The site on the Pseudomonas SMI1-KNR4 cell-wall protein posed a problem of mixed chemistry. Its helices and loops set arginines, glutamines and glutamates beside small hydrophobic surfaces, so a binder had to satisfy charged and polar groups while covering the carbon between them. All structures and binding effects described here were computed, and none was measured.

The target sequence: MSDNPVSDDRIERYVRLMTDYLPANQRPQGCAPALLERAAQQFRREFGSELPQACLRVLRVADGVDHNGLTLWPVNHRGLPFRQNLFEANRDLRDSFDEDLIYLAQLDEELYVYDTRSQEYQAIEMVGLPVWEQFASAEEMFLFLLERAWGEAI

The starting nanobody, numbered sequentially like the target rather than by an antibody scheme: QVQLQESGGGSVQAGGSLRLSCVASGSDFSIYDMDWYRQAPGKQRELVAGIWTDGGTLYGDFVKGRFTISRDNAKNTVYLQMDSLKPEDTAVYYCAAVYTEGGGISDIYWGHGTQVTVSS

Predicted structure:
Amino acid sequence: MSDNPVSDDRIERYVRLMTDYLPANQRPQGCAPALLERAAQQFRREFGSELPQACLRVLRVADGVDHNGLTLWPVNHRGLPFRQNLFEANRDLRDSFDEDLIYLAQLDEELYVYDTRSQEYQAIEMVGLPVWEQFASAEEMFLFLLERAWGEAI
Amino acid sequence: QVQLQESGGGSVQAGGSLRLSCVASGSDFSIYDMDWYRQAPGKQRELVAGIWTDGGTLYGDFVKGRFTISRDNAKNTVYLQMDSLKPEDTAVYYCAAVYTEGGGISDIYWGHGTQVTVSS
């Protein structure tokens, strides 16, 4: 049995907490490894950026998360509750807001992004786009985001 | 709904070459990105190569320049030229048609697979 207390288990645990309570026919499936590899290559081709490992860990557990105002976009468009997949969301948000940002999640009126200019992970507000939190890594950003959306630390 | 049939698999000695073909029917081939995947016993299916509708390509890291994907829309066919084959390349090879909507992956349609066996 692995004795690994590292935070990477926490991302998957939050995602399971946010999805496992759903009825089986409404519970998002995790992406197969082949789908994840294909999606990562497509994302790189279209936007010139890598999907961070934290994002891939979410997708491995659930292809999209919709929980208490949190949207983690799916790569395989599954219909409601998601109006857009990850690619559509990035196209629209880059067109509407800032084309130099990569959009990884939304929580209510907050956007969680990678700024390609500064190479920083950031939380920004949709109104005016002020940066109000910065993160050293995608993992730190996703743990912060998931804790906020869940409402307590785990 | 697109239907896919692979051919060209078989047995070859290490260092040899094979050319796989995948013929699509039942739908407009030109709207699909086309991929080759492989799966060895006891392992997960992995992406070998892909070719987008615009002709752009990608390859899995293990390919290291040994394989080439191409497509012929007039023949509804995607090809995988495999050179410098190694025993580690032994697997069932699957053709896949990838339909994207809005740039996201809407569906993946799979062929039946063709066996490639590389002996030392």

At the start, the binder's Asp33 and Asp35 formed salt bridges with the target's Arg38. In CDR2, Trp52 and Asp54 met the target's Arg45. In CDR3, Ile105 and Ile108 rested against the target's Leu35.

Serine in place of Gly102, in CDR3, lowered predicted affinity. The glycine backbone had hydrogen-bonded to the target's Arg91. The variant could not be placed reliably, so its contacts offered no explanation.

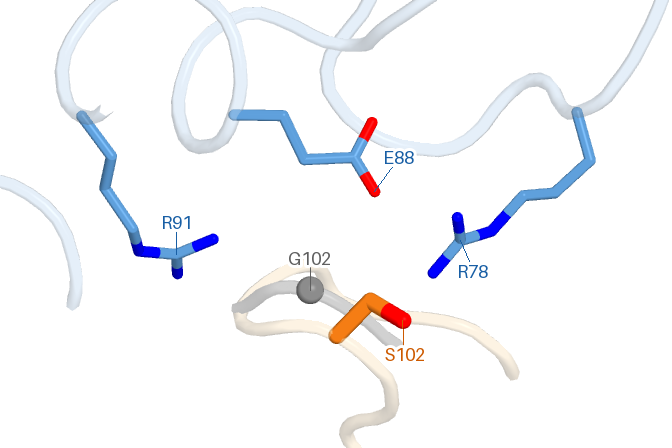
Serine in place of Gly102 near the target's Arg78, Glu88 and Arg91, with the old side chain gray, the new one orange and target residues blue. Dashes in these pictures mark polar contacts in a single prediction; some don't hold up in repeat predictions, and the text doesn't count them.

Leucine in place of the neighboring Gly103 was predicted to be harmful. Glycine had made a backbone hydrogen bond to the target's Gln42, and with leucine no dependable pose emerged. The loop may have lacked room for a bulky side chain here.

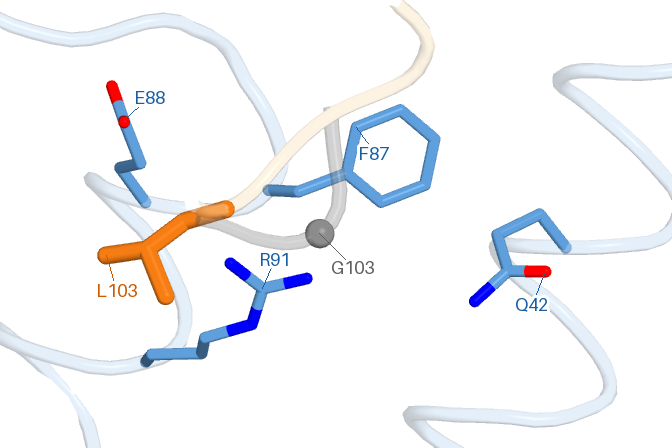
Leucine in place of Gly103, with the target's Gln42, Phe87, Glu88 and Arg91.

Isoleucine in place of Thr100, also in CDR3, left predicted affinity about the same. Both side chains only grazed the target's Gln42, although the binder's Gln44 lost contact with the target's Pro33. The starting sequence remained the best design so far.

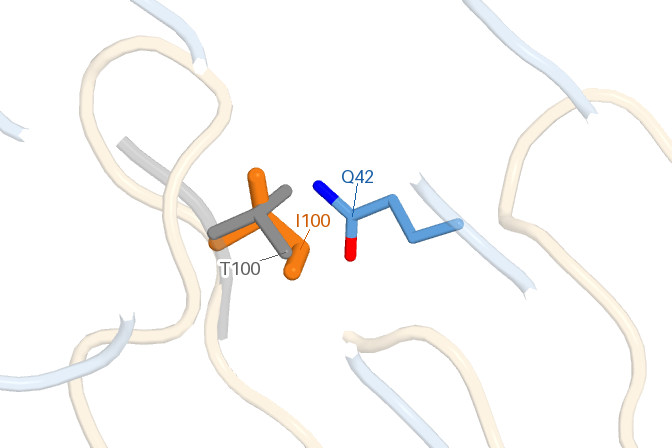
Isoleucine in place of Thr100, beside the target's Gln42.

Alanine in place of Leu58, in CDR2, was favored by the calculation. Leucine had lain against the target's Gln41. Alanine scarcely reached it, but the binder's framework Leu47 now did, suggesting that the branched side chain had hindered a closer fit. Ala58 was carried forward.

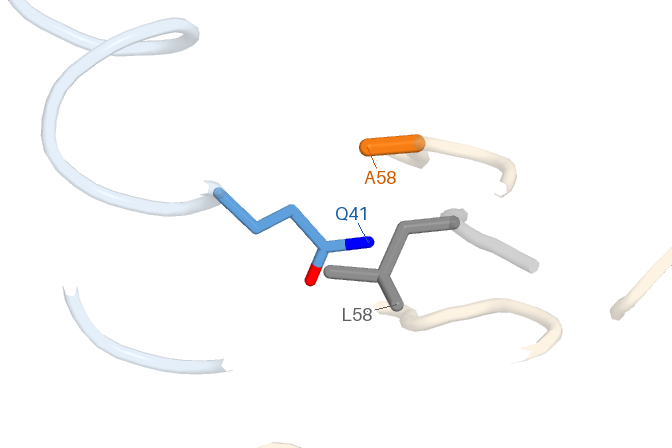
Alanine in place of Leu58, beside the target's Gln41.

With threonine in place of Ile105, predicted affinity was lower. Isoleucine had nestled among the target's Leu35, Arg38 and Ala39, with a backbone hydrogen bond to its Val75. Threonine instead hydrogen-bonded to the target's Asn76, and contacts shifted elsewhere. The new polar bond apparently did not repay the lost hydrophobic cover.

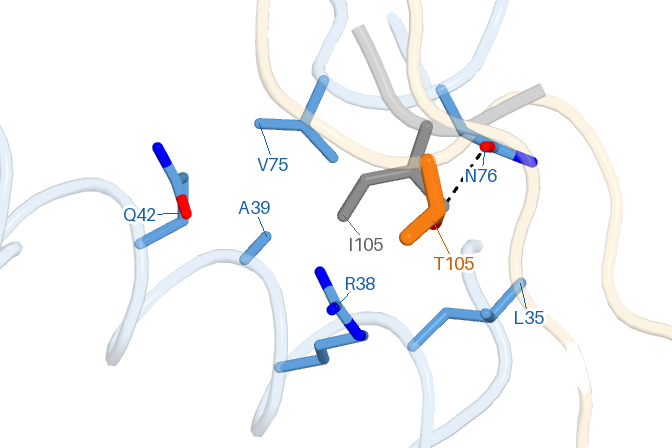
Threonine in place of Ile105, among the target's Leu35, Arg38, Ala39, Val75 and Asn76.

Glutamine in place of Trp52, together with serine in place of Ile105, was strongly disfavored by the calculation. The tryptophan had spanned the target's Arg38, Gln42 and Arg45. The design replaced two large nonpolar surfaces with smaller polar groups and yielded no trustworthy pose, so the blame could not be divided.

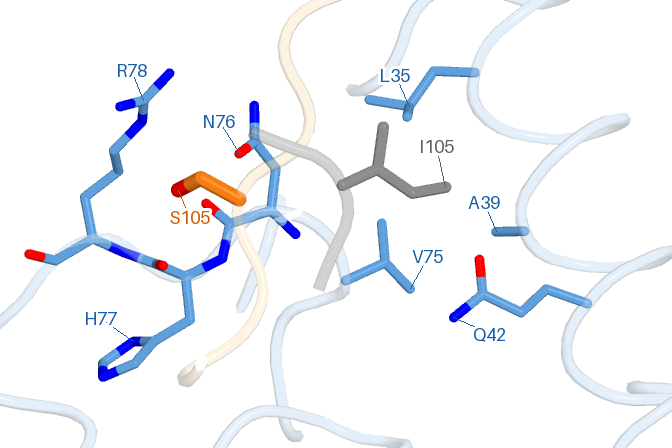
Serine in place of Ile105, laid onto the earlier design's pose near the target's Leu35, Ala39, Val75 and Asn76.

Isoleucine in place of Thr100, now alongside Ala58, was predicted to be harmful. The position again only brushed the target's Gln42, but the binder's Gly102 lost its backbone hydrogen bond to the target's Arg91. The cost may have come indirectly, through the shape of the loop.

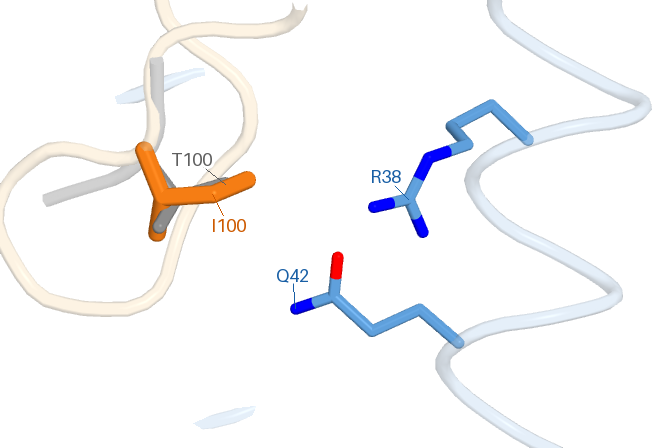
Isoleucine in place of Thr100, with the target's Arg38 and Gln42.

Phenylalanine in place of Asp33, in CDR1, made predicted affinity much lower. Aspartate had lain against the target's Arg38 and paired with its charge. The variant had no reliable pose, but a bulky, neutral ring could not have kept that salt bridge, which was the likely cost.

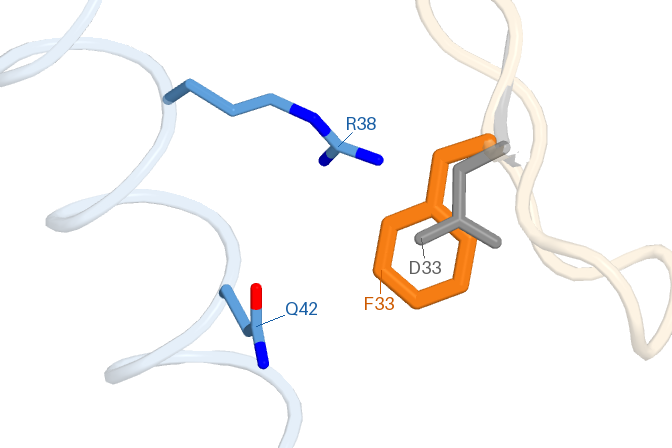
Phenylalanine in place of Asp33, with the target's Arg38 and Gln42.

Serine in place of Gly102, combined with leucine in place of Ile108, was predicted to be helpful. Serine sat loosely by the target's Asn85 and Glu88, without glycine's backbone bonds to Asn85 and Arg91. Leucine kept contact with the target's Leu35 and added its Ala34. The binder's Ile105 also reached the target's Gln42 and Phe87, and the binder's Asp107 bonded to the target's Asn76. Serine alone had been disfavored in the starting sequence, but neither substitution was isolated in this background. Both joined Ala58 in the best design so far.

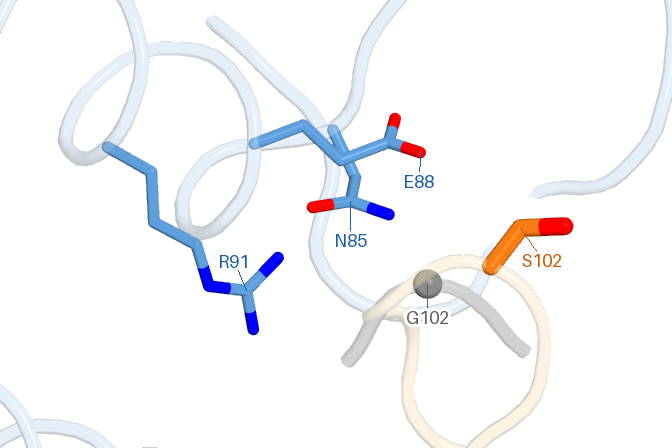
Serine in place of Gly102, with the target's Asn85, Glu88 and Arg91.

Phenylalanine in place of Trp52, with glycine in place of Ile105, gave far lower predicted affinity. The smaller ring stayed against the target's Arg45 and traded its Gln41 for Arg38. Glycine kept the backbone bond to the target's Val75 but lost all of isoleucine's side-chain contacts. A new salt bridge from the binder's Glu101 to the target's Arg78 did not rescue the design, and either substitution could have contributed to the loss.

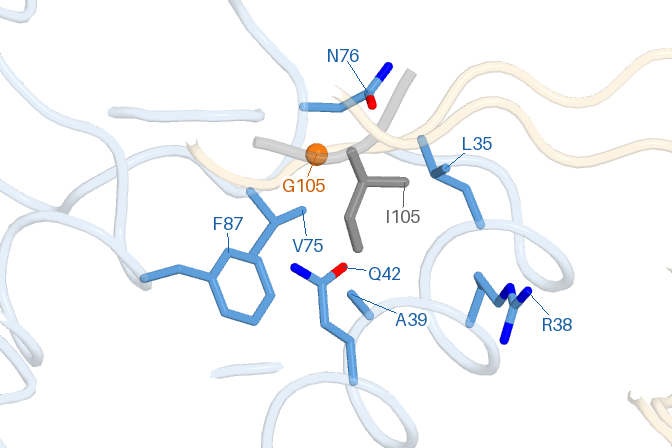
Glycine in place of Ile105, among the target's Arg38, Ala39, Gln42, Val75 and Phe87.

Tyrosine in place of Trp52 was disfavored by the calculation. Tryptophan had covered the target's Gln41 and Arg45, whereas tyrosine covered only Arg45. An aromatic face suits arginine, but the larger indole seemed necessary to reach the neighboring residues too.

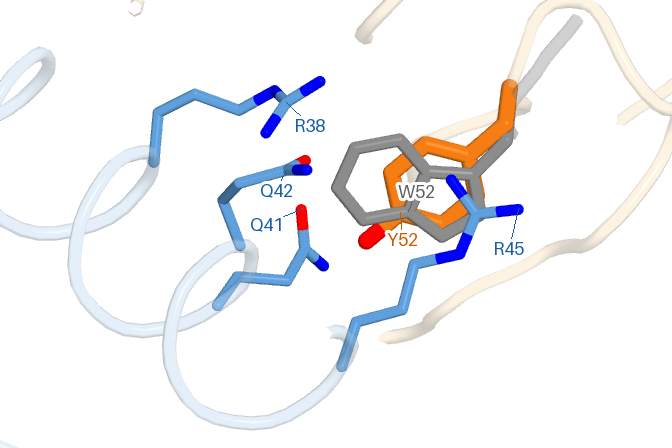
Tyrosine in place of Trp52, with the target's Arg38, Gln41, Gln42 and Arg45.

Methionine in place of Ala58 raised predicted affinity. Alanine had by then settled against the target's Gln41, and methionine extended the contact to its Arg38. Being unbranched and flexible, it could plausibly follow those long side chains where leucine had fitted awkwardly. Met58 was kept.

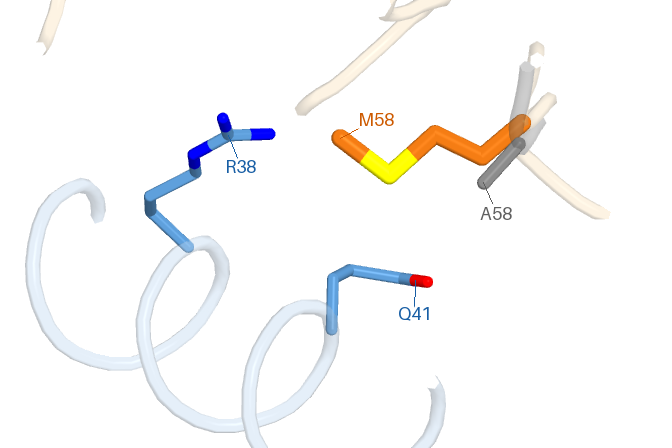
Methionine in place of Ala58, with the target's Arg38 and Gln41.

Aspartate in place of Ser106, in CDR3, was predicted to be harmless but brought no gain. Serine had only skirted the target. Aspartate lay against the target's Arg78 and made a backbone hydrogen bond to it, without a salt bridge. Lost contacts at the binder's Ile105 and Asp107 may have offset this, and Ser106 stayed.

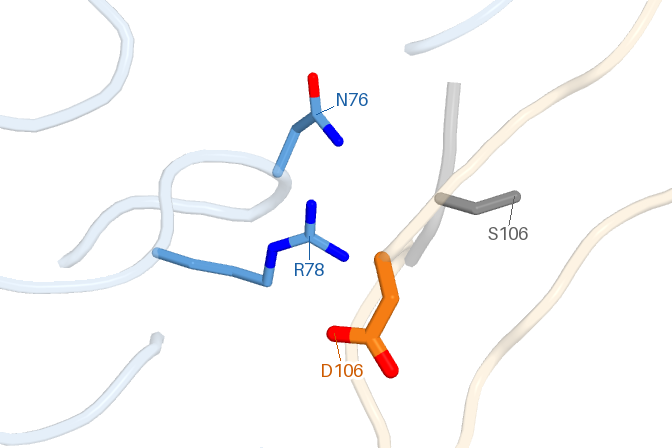
Aspartate in place of Ser106, with the target's Asn76 and Arg78.

Tyrosine in place of Trp52, this time alongside Met58, lowered predicted affinity. Tryptophan had been touching the target's Arg38, Gln42 and Arg45, and tyrosine again retained only Arg45. The binder's Ile105 and Asp107 also lost contacts. The repeat supported the inference that ring size mattered.

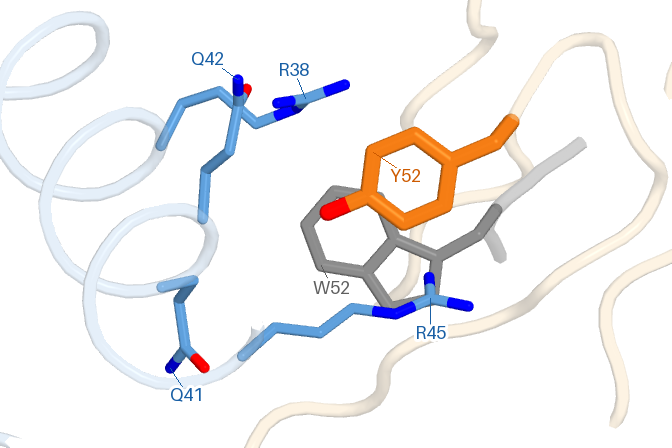
Tyrosine in place of Trp52, near the target's Arg38, Gln41, Gln42 and Arg45.

With valine in place of Leu108, predicted affinity was much higher. Valine gave up the target's Ala34 but held its Leu35, which the binder's framework Tyr37 now reached as well. The binder's Leu47 shifted toward the target's Arg38, and the backbone of the binder's Tyr59 bonded to the target's Gln41. The shorter side chain may have let the nanobody seat better, although these small exchanges did not fully explain so large a gain. Val108 was carried forward.

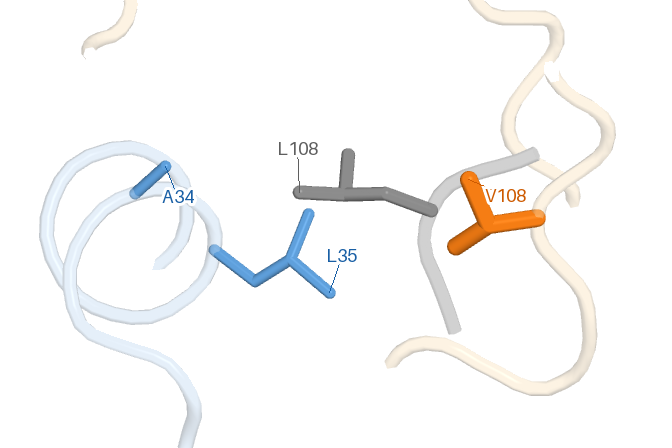
Valine in place of Leu108, with the target's Ala34 and Leu35.

Arginine in place of Ser102 made little difference to predicted affinity. Serine by now hydrogen-bonded to the target's Glu88, with backbone bonds to its Asn85 and Arg91. Arginine formed a salt bridge with Glu88 and kept the Arg91 bond but lost Asn85, apparently an even trade. Ser102 was retained.

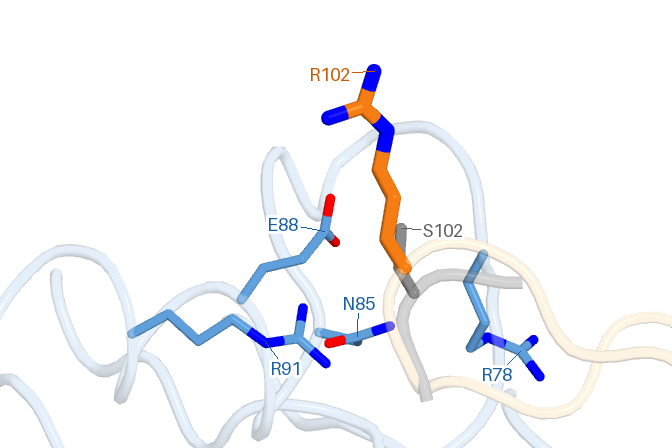
Arginine in place of Ser102, with the target's Arg78, Asn85, Glu88 and Arg91.

The best design overall carried methionine in place of Leu58, serine in place of Gly102 and valine in place of Ile108. Its modelled interface was confident, and its predicted affinity was far higher than that of the start.

The final sequence: QVQLQESGGGSVQAGGSLRLSCVASGSDFSIYDMDWYRQAPGKQRELVAGIWTDGGTMYGDFVKGRFTISRDNAKNTVYLQMDSLKPEDTAVYYCAAVYTESGGISDVYWGHGTQVTVSS

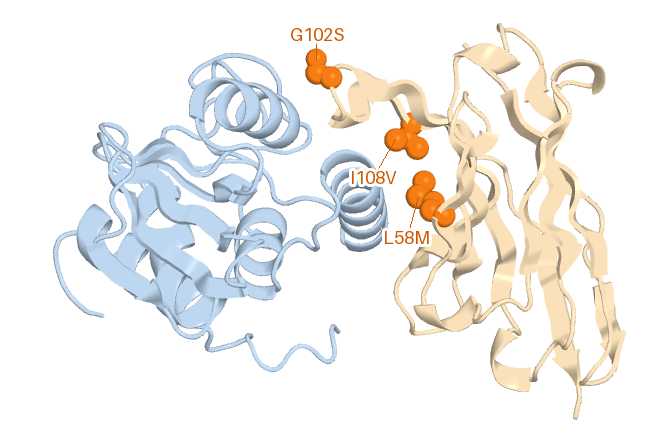
The whole final complex, with the target pale blue, the binder pale orange and the side chains that differ from the start as orange spheres.

The predictions favored a binder that met the target's arginines with both charge and surface. Asp33 and Asp35 paired with the target's Arg38, Asp54 with its Arg45, and Glu101 with its Arg78, though only Asp33 was tested. Binder position 52 called for the broad ring of tryptophan over the target's Arg45, and position 58 for flexible methionine along its Arg38 and Gln41. Around the target's Leu35, the calculation preferred hydrophobic isoleucine at binder position 105 and compact valine at 108. Position 102 accepted serine or arginine facing the target's Glu88, but serine's value depended on the surrounding sequence.

The substitutions to avoid, by the same predictions, were an aromatic in place of Asp33, a smaller side chain at 52, a small or polar one at 105, and bulk at Gly103. Isoleucine at 100 and aspartate at 106 offered no predicted benefit.